Target, the MutT protein: MISIAGITRAARHSDGASSDFDLNPEVVLPGRRVLRDAAVLVGLMDAEEGPRILLTKRSSRLKHHPGQIAFPGGKTEEGETAESAALREASEEVGLSEASVLCHLPSHETVTGFTVTPILAEVPQFDPVPEAGEVAEVFSIPASHLLEPANYTIEARRWRGEWRRYYAVPYGPYYVWGATARILRGLAERVHEDRS

Starting antibody Fv, with heavy (HC) and light (LC) chains each numbered sequentially: VH: QVQLQQSGAELARPGASVKLSCKASGYSSGDASASWVKQRTGQGLEWIGENNEFFGDIYHNEKFRGKATLTADKSSSTAYVQLSSLTSEDSAVYFCARREMDDVEIYWGQGTLVTVSA VL: DVLMTQTPLSLPVSLGDQASISCRSSQSLVSRNGNNLLEWYLQKPGQSPKLLIYKASNRLSGVPDRFSGSGSGTDFTLKISRVEAEDLGVYYCFQILWTTSTFGGGTKLEIK

Co-folded model of the target and the binder:
Amino acid sequence: MISIAGITRAARHSDGASSDFDLNPEVVLPGRRVLRDAAVLVGLMDAEEGPRILLTKRSSRLKHHPGQIAFPGGKTEEGETAESAALREASEEVGLSEASVLCHLPSHETVTGFTVTPILAEVPQFDPVPEAGEVAEVFSIPASHLLEPANYTIEARRWRGEWRRYYAVPYGPYYVWGATARILRGLAERVHEDRS
Amino acid sequence: QVQLQQSGAELARPGASVKLSCKASGYSSGDASASWVKQRTGQGLEWIGENNEFFGDIYHNEKFRGKATLTADKSSSTAYVQLSSLTSEDSAVYFCARREMDDVEIYWGQGTLVTVSA
Amino acid sequence: DVLMTQTPLSLPVSLGDQASISCRSSQSLVSRNGNNLLEWYLQKPGQSPKLLIYKASNRLSGVPDRFSGSGSGTDFTLKISRVEAEDLGVYYCFQILWTTSTFGGGTKLEIK
Repeated sequence: MISIAGITRAARHSDGASSDFDLNPEVVLPGRRVLRDAAVLVGLMDAEEGPRILLTKRSSRLKHHPGQIAFPGGKTEEGETAESAALREASEEVGLSEASVLCHLPSHETVTGFTVTPILAEVPQFDPVPEAGEVAEVFSIPASHLLEPANYTIEARRWRGEWRRYYAVPYGPYYVWGATARILRGLAERVHEDRS
Repeated sequence: QVQLQQSGAELARPGASVKLSCKASGYSSGDASASWVKQRTGQGLEWIGENNEFFGDIYHNEKFRGKATLTADKSSSTAYVQLSSLTSEDSAVYFCARREMDDVEIYWGQGTLVTVSA
Repeated sequence: DVLMTQTPLSLPVSLGDQASISCRSSQSLVSRNGNNLLEWYLQKPGQSPKLLIYKASNRLSGVPDRFSGSGSGTDFTLKISRVEAEDLGVYYCFQILWTTSTFGGGTKLEIK
């Protein structure tokens, strides 16, 4: 049975940053890239059948990643820590007022030029308040599903003359993919190794 | 057979903003990327950026970051670029281009003239 | 930034001549799969650009076989074996690496 304590223990043994390029080693990038900082909240919520992971569905009206499943999060402001950014964005996007930070997960570099720091945190029961015009839905998925490596597939679409491959993990009507799926899969691998 | 229709010419004062549109019609096989390109009179083409509908990613030429904001409405097959804080350097024809995912072909709009004068 | 340098800037020709246009990038455009992420466009006077060549050497359907693209890595060439009046205009190379794109400065093909 997966527990918040077990997930946290596995996460603290994590190393190695990830990127949207992990599955795309053949890609050619412009020489020097200037990366901007972002943070996301990987919120663990206790529940009777085991922990669940807090997620959002972005409004289909947004300019960036419309309708995509993502962690609460966003750009880090000047002078702001990754933990502060993740919590501030979660408060704005889903109405979360409190969380207990457990640890940092390895960073993830996006194709869009961000270094994303995922913040693993315990989230108490709360009544979500989706940010109007920004968040279409606030929901959760069982950690037992998202932290099982066997549930992930590799998908691909053509972009700019090459195949762009990405991880996906479906759950009911939800399709979690891209950076969000890669971050979750990395944690899933740690949890899987820790249990065996 | 995708056809792109761009919005009409714009006359604006310095400091204003304008929002240009590019509507796709005809047969479309699904998700696409929409790109925007600037051309000043008598000059070459400058790539502004791309909005990819499937990945949901927006990429900019760094020269245009903060100047140009790319958006799209997939339900109406319309792409937009908003140009802010206009100066005379923004006077140009702005082209949109659409490439369907998994296709090599690219379709171009007719261009929209933007004139910025005091 | 990926710089794209075209030469010459202006190429006067007589109809029926061969024309050759060079494009150089500041970094390699070839993927490990061997794909050169470079396109060639023609813009005729008063018109929108049109794609001629993709992946450096592949003609788009409907482009006459007198157009050919070659090169790899950083150096690319577009050739027109026998220039016709409909070929006149400005030619651009265009790199499509992930995350960014850059047009070359253009080469105006015109009658002597």

All structures and effects here are computer predictions, with no laboratory measurement behind them.

## Round 1: HC N52W

HC N52, in CDR-H2, only grazes target W159. Would N52W be predicted to improve on the starting design, the initial reference?

Result: Probably not; it looks worse. The tryptophan packs against target R158 and W159, but HC E50 loses its hydrogen bond to W159, and HC D102 its bonds to R157 and R158. The bulky ring likely disturbs these polar pairings.

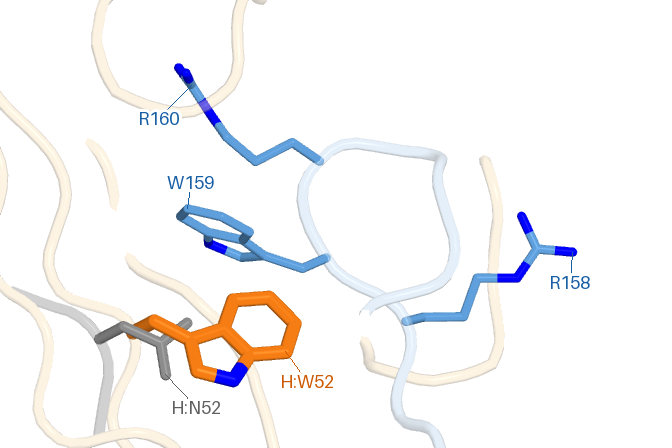
HC N52W is shown with target R158, W159 and R160, with the old side chain gray, the new one orange and the target blue. Throughout, dashed lines are the polar contacts of just the one model drawn; only those that persist from model to model count as bonds in the text.

## Round 2: LC K55Q

LC K55, in CDR-L2, rests against target G161, near the like charge of R158. Which direction does predicted affinity move with K55Q?

Result: Nowhere; it stays about level. Glutamine hydrogen-bonds to the G161 backbone and removes the charge conflict, but several heavy-chain polar contacts disappear, possibly cancelling any benefit.

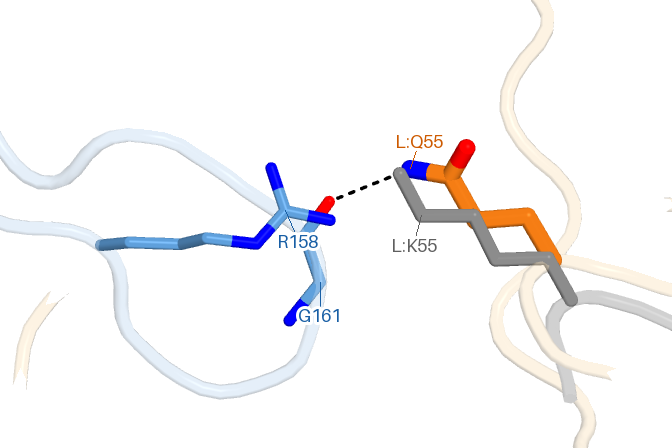
LC K55Q is shown with target R158 and G161.

## Round 3: HC G56D

HC G56, in CDR-H2, forms a backbone-to-backbone hydrogen bond with target H65. Assume G56D is introduced. Is binding predicted to drop?

Result: No, it is predicted to hold steady. Aspartate forms a salt bridge and a backbone hydrogen bond with target R61, while its own H65 bond and HC I58's packing on K63 and H64 vanish. The loop seems to trade one grip for another.

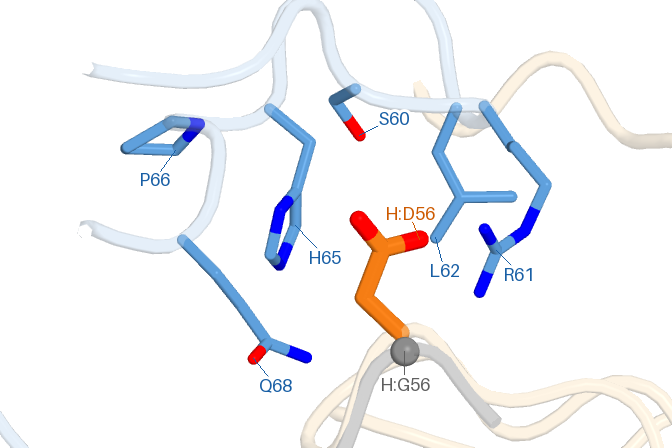
HC G56D is shown with target R61, H65 and neighboring residues.

## Round 4: HC F55A

HC F55, in CDR-H2, nestles among target W159, R164, Y166 and W177, and its backbone hydrogen-bonds to H65 and Q68. Would F55A be expected to make the binder better?

Result: Probably not; it looks worse. Alanine keeps the backbone bonds but loses the packing. Neighbors pick up contacts with both target tryptophans, yet apparently cannot replace a ring in this largely aromatic pocket.

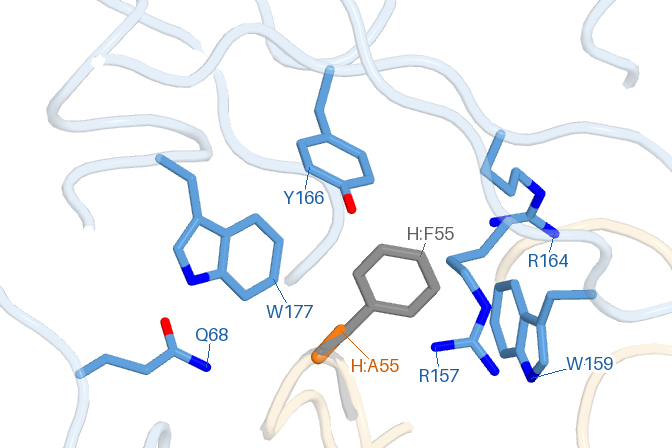
HC F55A is shown with target W159, R164, Y166 and W177.

## Round 5: HC E50Q

HC E50, in CDR-H2, makes a salt bridge with target R160 and a hydrogen bond to W159. Which way does computed affinity move with E50Q?

Result: Sharply downward. The complex cannot be modelled reliably, so there are no new contacts to interpret. Glutamine is close to glutamate in size but neutral, which suggests that the charge pairing with R160 is crucial.

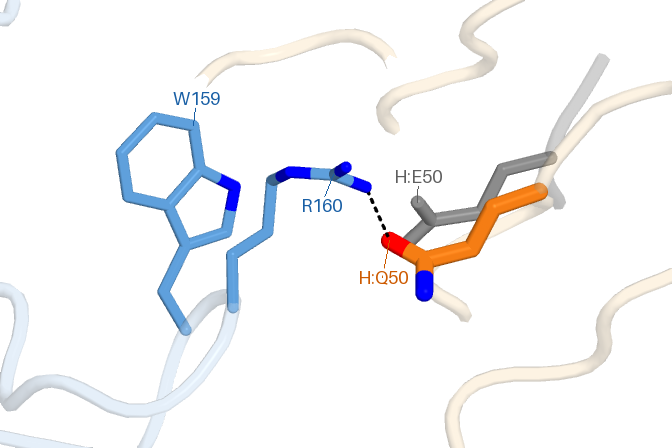
HC E50Q is shown with target W159 and R160.

## Round 6: LC S31G

LC S31, in CDR-L1, hydrogen-bonds to target E162. If S31G is introduced, is binding predicted to fall?

Result: No, it is predicted to stay about level. Glycine merely brushes target V28 and E162, and LC R32 gains contacts with N24 while losing its backbone bond to E26. The serine may be dispensable because LC N33 and N35 also bond to E162.

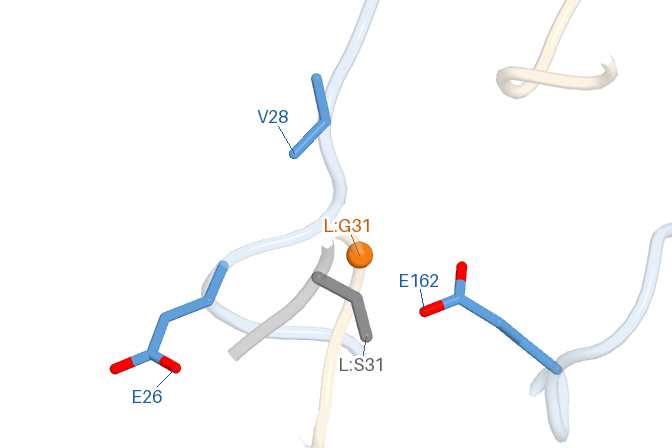
LC S31G is shown with target E26, V28 and E162.

## Round 7: HC D57E

HC D57, in CDR-H2, forms a salt bridge with target R164, hydrogen-bonds to H65 and touches T112. Would D57E give a better predicted binder?

Result: Probably, yes. Glutamate keeps the salt bridge and packs against target H65, V111 and T112. Its extra methylene plausibly improves the fit enough to outweigh the nearby negative charge of target D20 and the loss of hydrogen bonds, including HC E50's to W159. The D57E design becomes the reference.

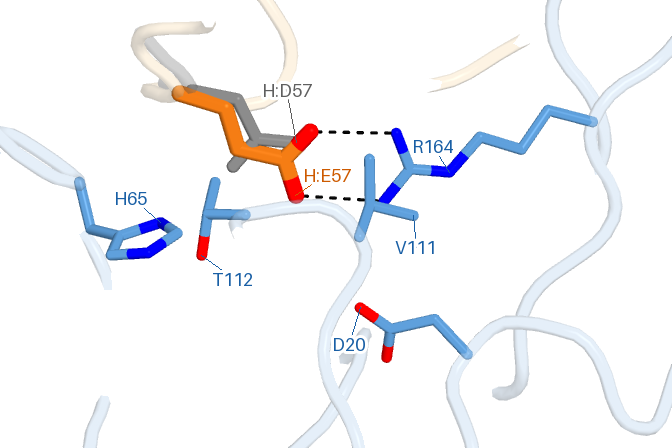
HC D57E is shown with target D20, H65, V111, T112 and R164.

## Round 8: LC Q27V

LC Q27, in CDR-L1, lies against target P30 and hydrogen-bonds to the backbone of L29 and G31. Where does predicted affinity go with Q27V?

Result: Nowhere; it stays roughly put. Valine keeps the P30 contact but has no polar group for the hydrogen bonds. Those bonds may add little, since water can satisfy an exposed loop backbone too.

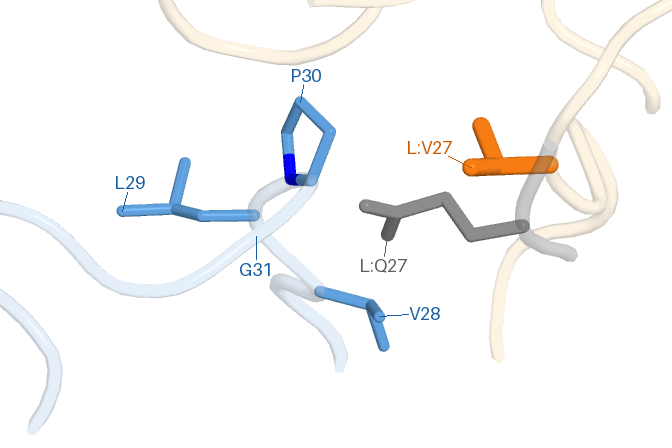
LC Q27V is shown with target L29, P30 and G31.

## Round 9: LC L97P

LC L97, in CDR-L3, packs against target V28 and P30, and its backbone hydrogen-bonds to R160. Assume L97P is made. Is binding predicted to drop?

Result: Yes, it is predicted to drop. Proline retains only the V28 contact, and LC R32 and N33 lose contacts with target E26. Its short, rigid ring probably cannot bridge the two target loops as leucine does.

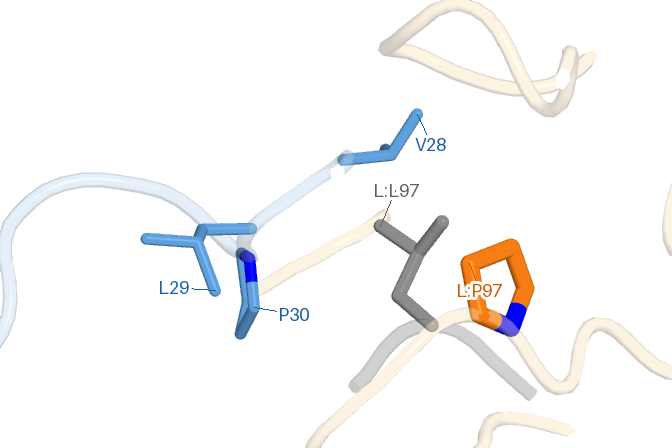
LC L97P is shown with target V28, L29 and P30.

## Round 10: LC R32K

LC R32, in CDR-L1, lies along target P25 and E26 and shares a backbone hydrogen bond with E26. Would R32K be expected to improve the binder?

Result: Probably not; it looks unchanged. Lysine preserves these contacts and adds a hydrogen bond to the P25 backbone. One long, flexible, positive side chain seems to serve as well as the other.

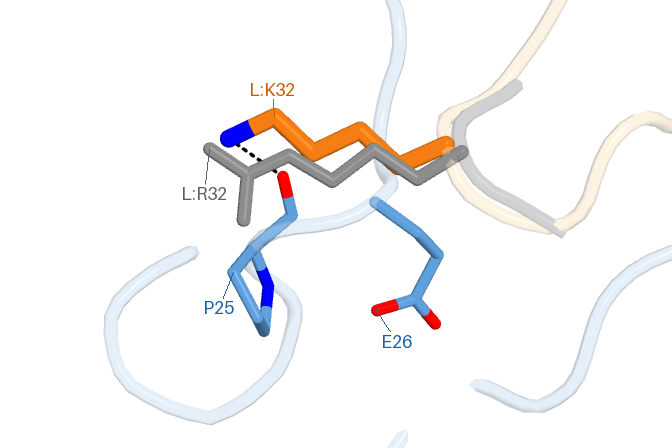
LC R32K is shown with target P25 and E26.

## Round 11: HC E57T

HC E57 pairs with target R164, packs against H65, V111 and T112, and sits near D20. Which direction does modelled affinity move with E57T?

Result: Steeply downward. Threonine touches only T112, and a restored hydrogen bond from HC Y59 to R164 does not compensate. With aspartate workable and glutamate better, the position appears to need a negative charge that reaches R164.

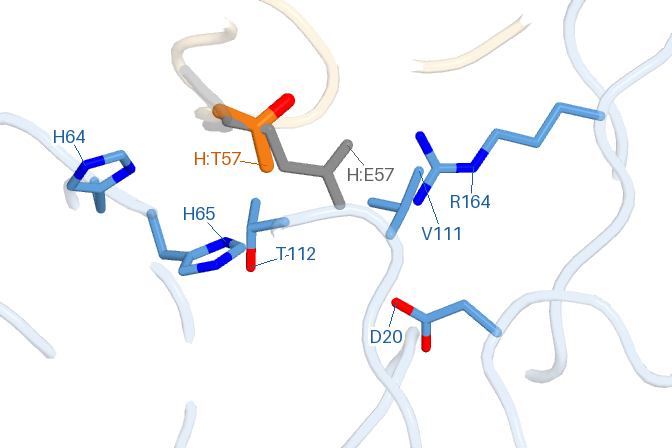
HC E57T is shown with target H65, V111, T112 and R164.

## Round 12: HC G56D

In the reference carrying HC E57, HC G56 still bonds to target H65 through its backbone. Suppose G56D is introduced here. Is binding predicted to weaken?

Result: No, it is predicted to remain level. Aspartate only skims target S60, L62 and Q68, with no R61 salt bridge, and HC F55 and E57 lose contacts with H65. The contacts do not explain why these losses cost so little.

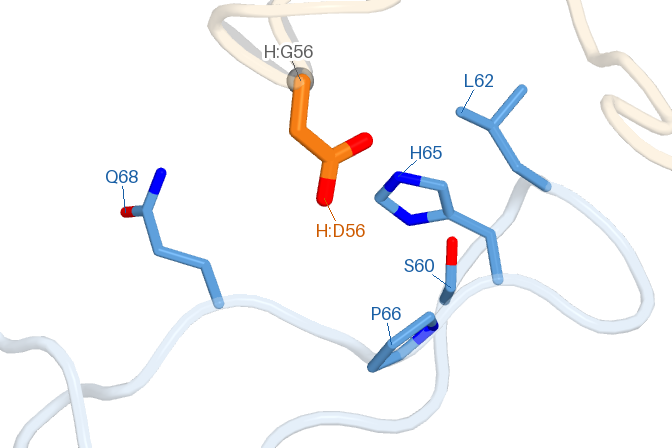
HC G56D is shown with target S60, L62, H65 and Q68.

## Round 13: HC F55L

HC F55 still fills the pocket of target W159, R164, Y166 and W177, with backbone bonds to H65 and Q68. Would F55L make a better predicted binder?

Result: Probably not; it looks far worse. Leucine reaches only R164 and W177, the backbone bonds disappear, and HC F54 loses Y166. Taken with the alanine result, this suggests that the pocket needs a large, flat ring and that hydrophobicity alone is insufficient.

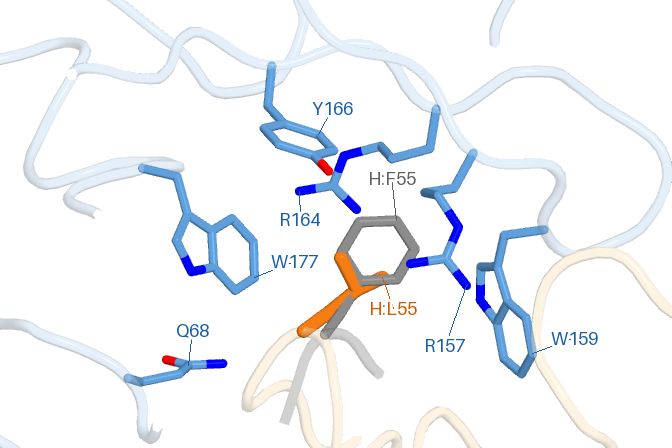
HC F55L is shown with target W159, R164, Y166 and W177.

## Round 14: LC T100E

LC T100, in CDR-L3, touches target P30, and its backbone hydrogen-bonds to R160. Which way does predicted affinity move with T100E?

Result: Neither way; it stays about the same. Glutamate keeps both contacts but forms no salt bridge with R160. The useful interaction here probably depends little on the side chain.

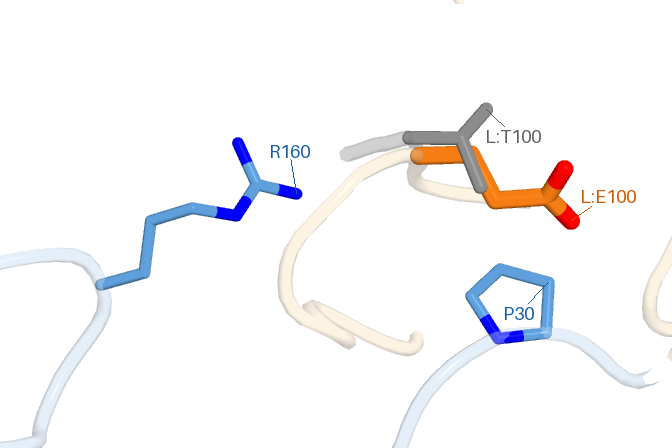
LC T100E is shown with target P30 and R160.

## Round 15: LC R32F

LC R32 packs along target P25 and E26, with a backbone bond to E26. Assume R32F is introduced. Is binding predicted to decline?

Result: Yes, a decline is predicted. Phenylalanine still touches E26 but loses P25 and the backbone bond. A stiff, uncharged ring likely suits this acidic loop less well than arginine or lysine.

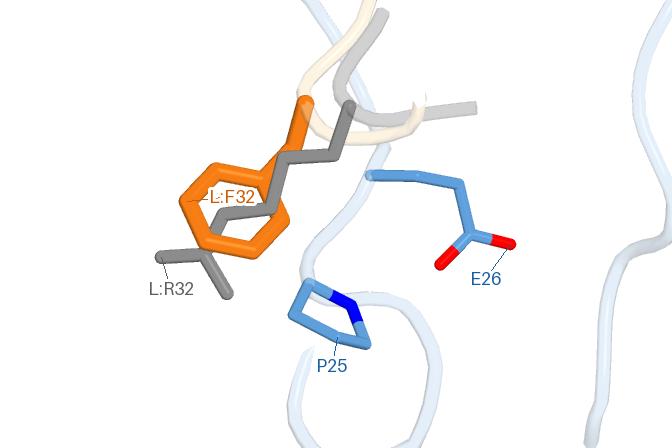
LC R32F is shown with target P25 and E26.

## Round 16: LC K55P

LC K55 now touches target G161 and hydrogen-bonds to its backbone, while remaining near the positive R158. Would K55P be expected to make the binder better?

Result: Probably, yes. Proline makes little contact with either residue, but HC E50 regains its hydrogen bond to target W159 and HC D102 gains packing against R157. Glutamine also removed the charge, without benefit in the starting design, so proline's compactness or rigidity may matter too. K55P is carried into the reference.

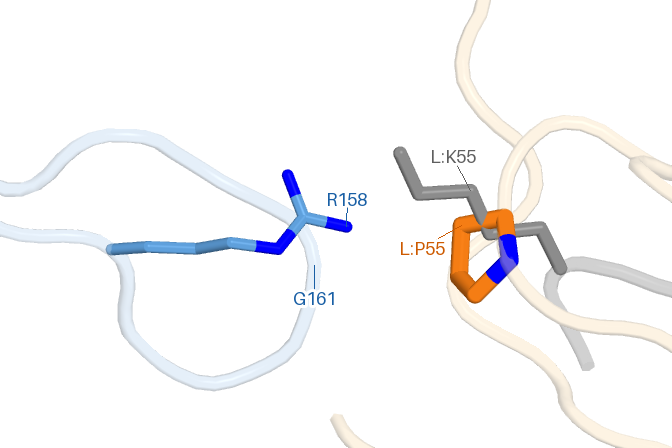
LC K55P is shown with target R158 and G161.

## Round 17: HC F54L

HC F54, in CDR-H2, packs against target R157 and Y166. Which direction does computed affinity move with F54L?

Result: Downward. Leucine keeps R157 but loses Y166. An aromatic ring probably spans these two strand residues better than a smaller, branched side chain.

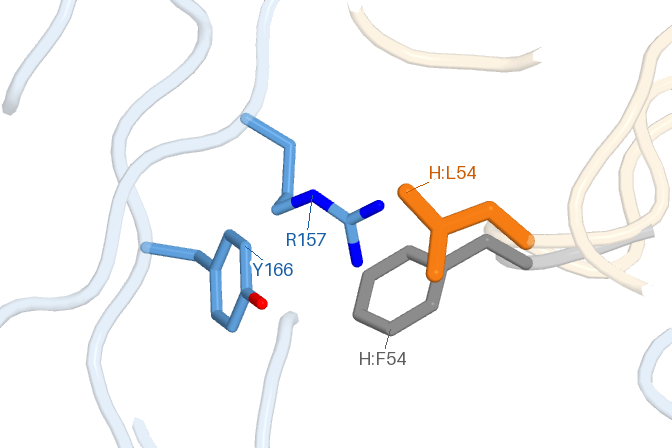
HC F54L is shown with target R157 and Y166.

## What the predictions favor

The best design carries HC D57E + LC K55P. It has a confidently modelled interface and is predicted to bind better than the starting design.

Final sequence: VH: QVQLQQSGAELARPGASVKLSCKASGYSSGDASASWVKQRTGQGLEWIGENNEFFGEIYHNEKFRGKATLTADKSSSTAYVQLSSLTSEDSAVYFCARREMDDVEIYWGQGTLVTVSA VL: DVLMTQTPLSLPVSLGDQASISCRSSQSLVSRNGNNLLEWYLQKPGQSPKLLIYPASNRLSGVPDRFSGSGSGTDFTLKISRVEAEDLGVYYCFQILWTTSTFGGGTKLEIK

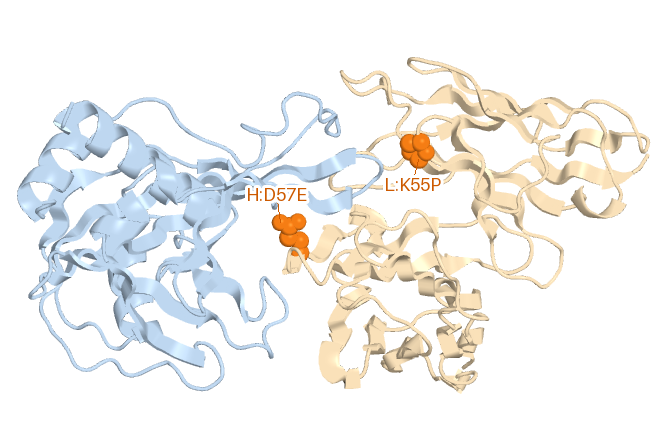
The whole final complex is shown with the target pale blue, the binder pale orange and the side chains of HC D57E + LC K55P as orange spheres.

The predictions favor a CDR-H2 that meets the target's arginines with acids and its aromatic surface with rings. HC 50 needs a negative charge for target R160, and HC 57 needs one for R164, preferably glutamate. Phenylalanine suits both HC 55, among target W159, R164, Y166 and W177, and HC 54, against R157 and Y166.

On the light chain, they favor leucine at LC 97 against target V28 and P30, arginine or lysine at LC 32 beside P25 and E26, and proline at LC 55 near R158. LC W98 and HC D102 also contact the target extensively but are untested by mutation. HC 56 and LC 27, 31 and 100 tolerate the substitutions tried, without predicted gain.

The changes to avoid are neutralizing HC 50 or 57, replacing the rings at HC 54 or 55 with smaller aliphatic side chains, crowding HC 52 with tryptophan, and placing proline at LC 97 or phenylalanine at LC 32.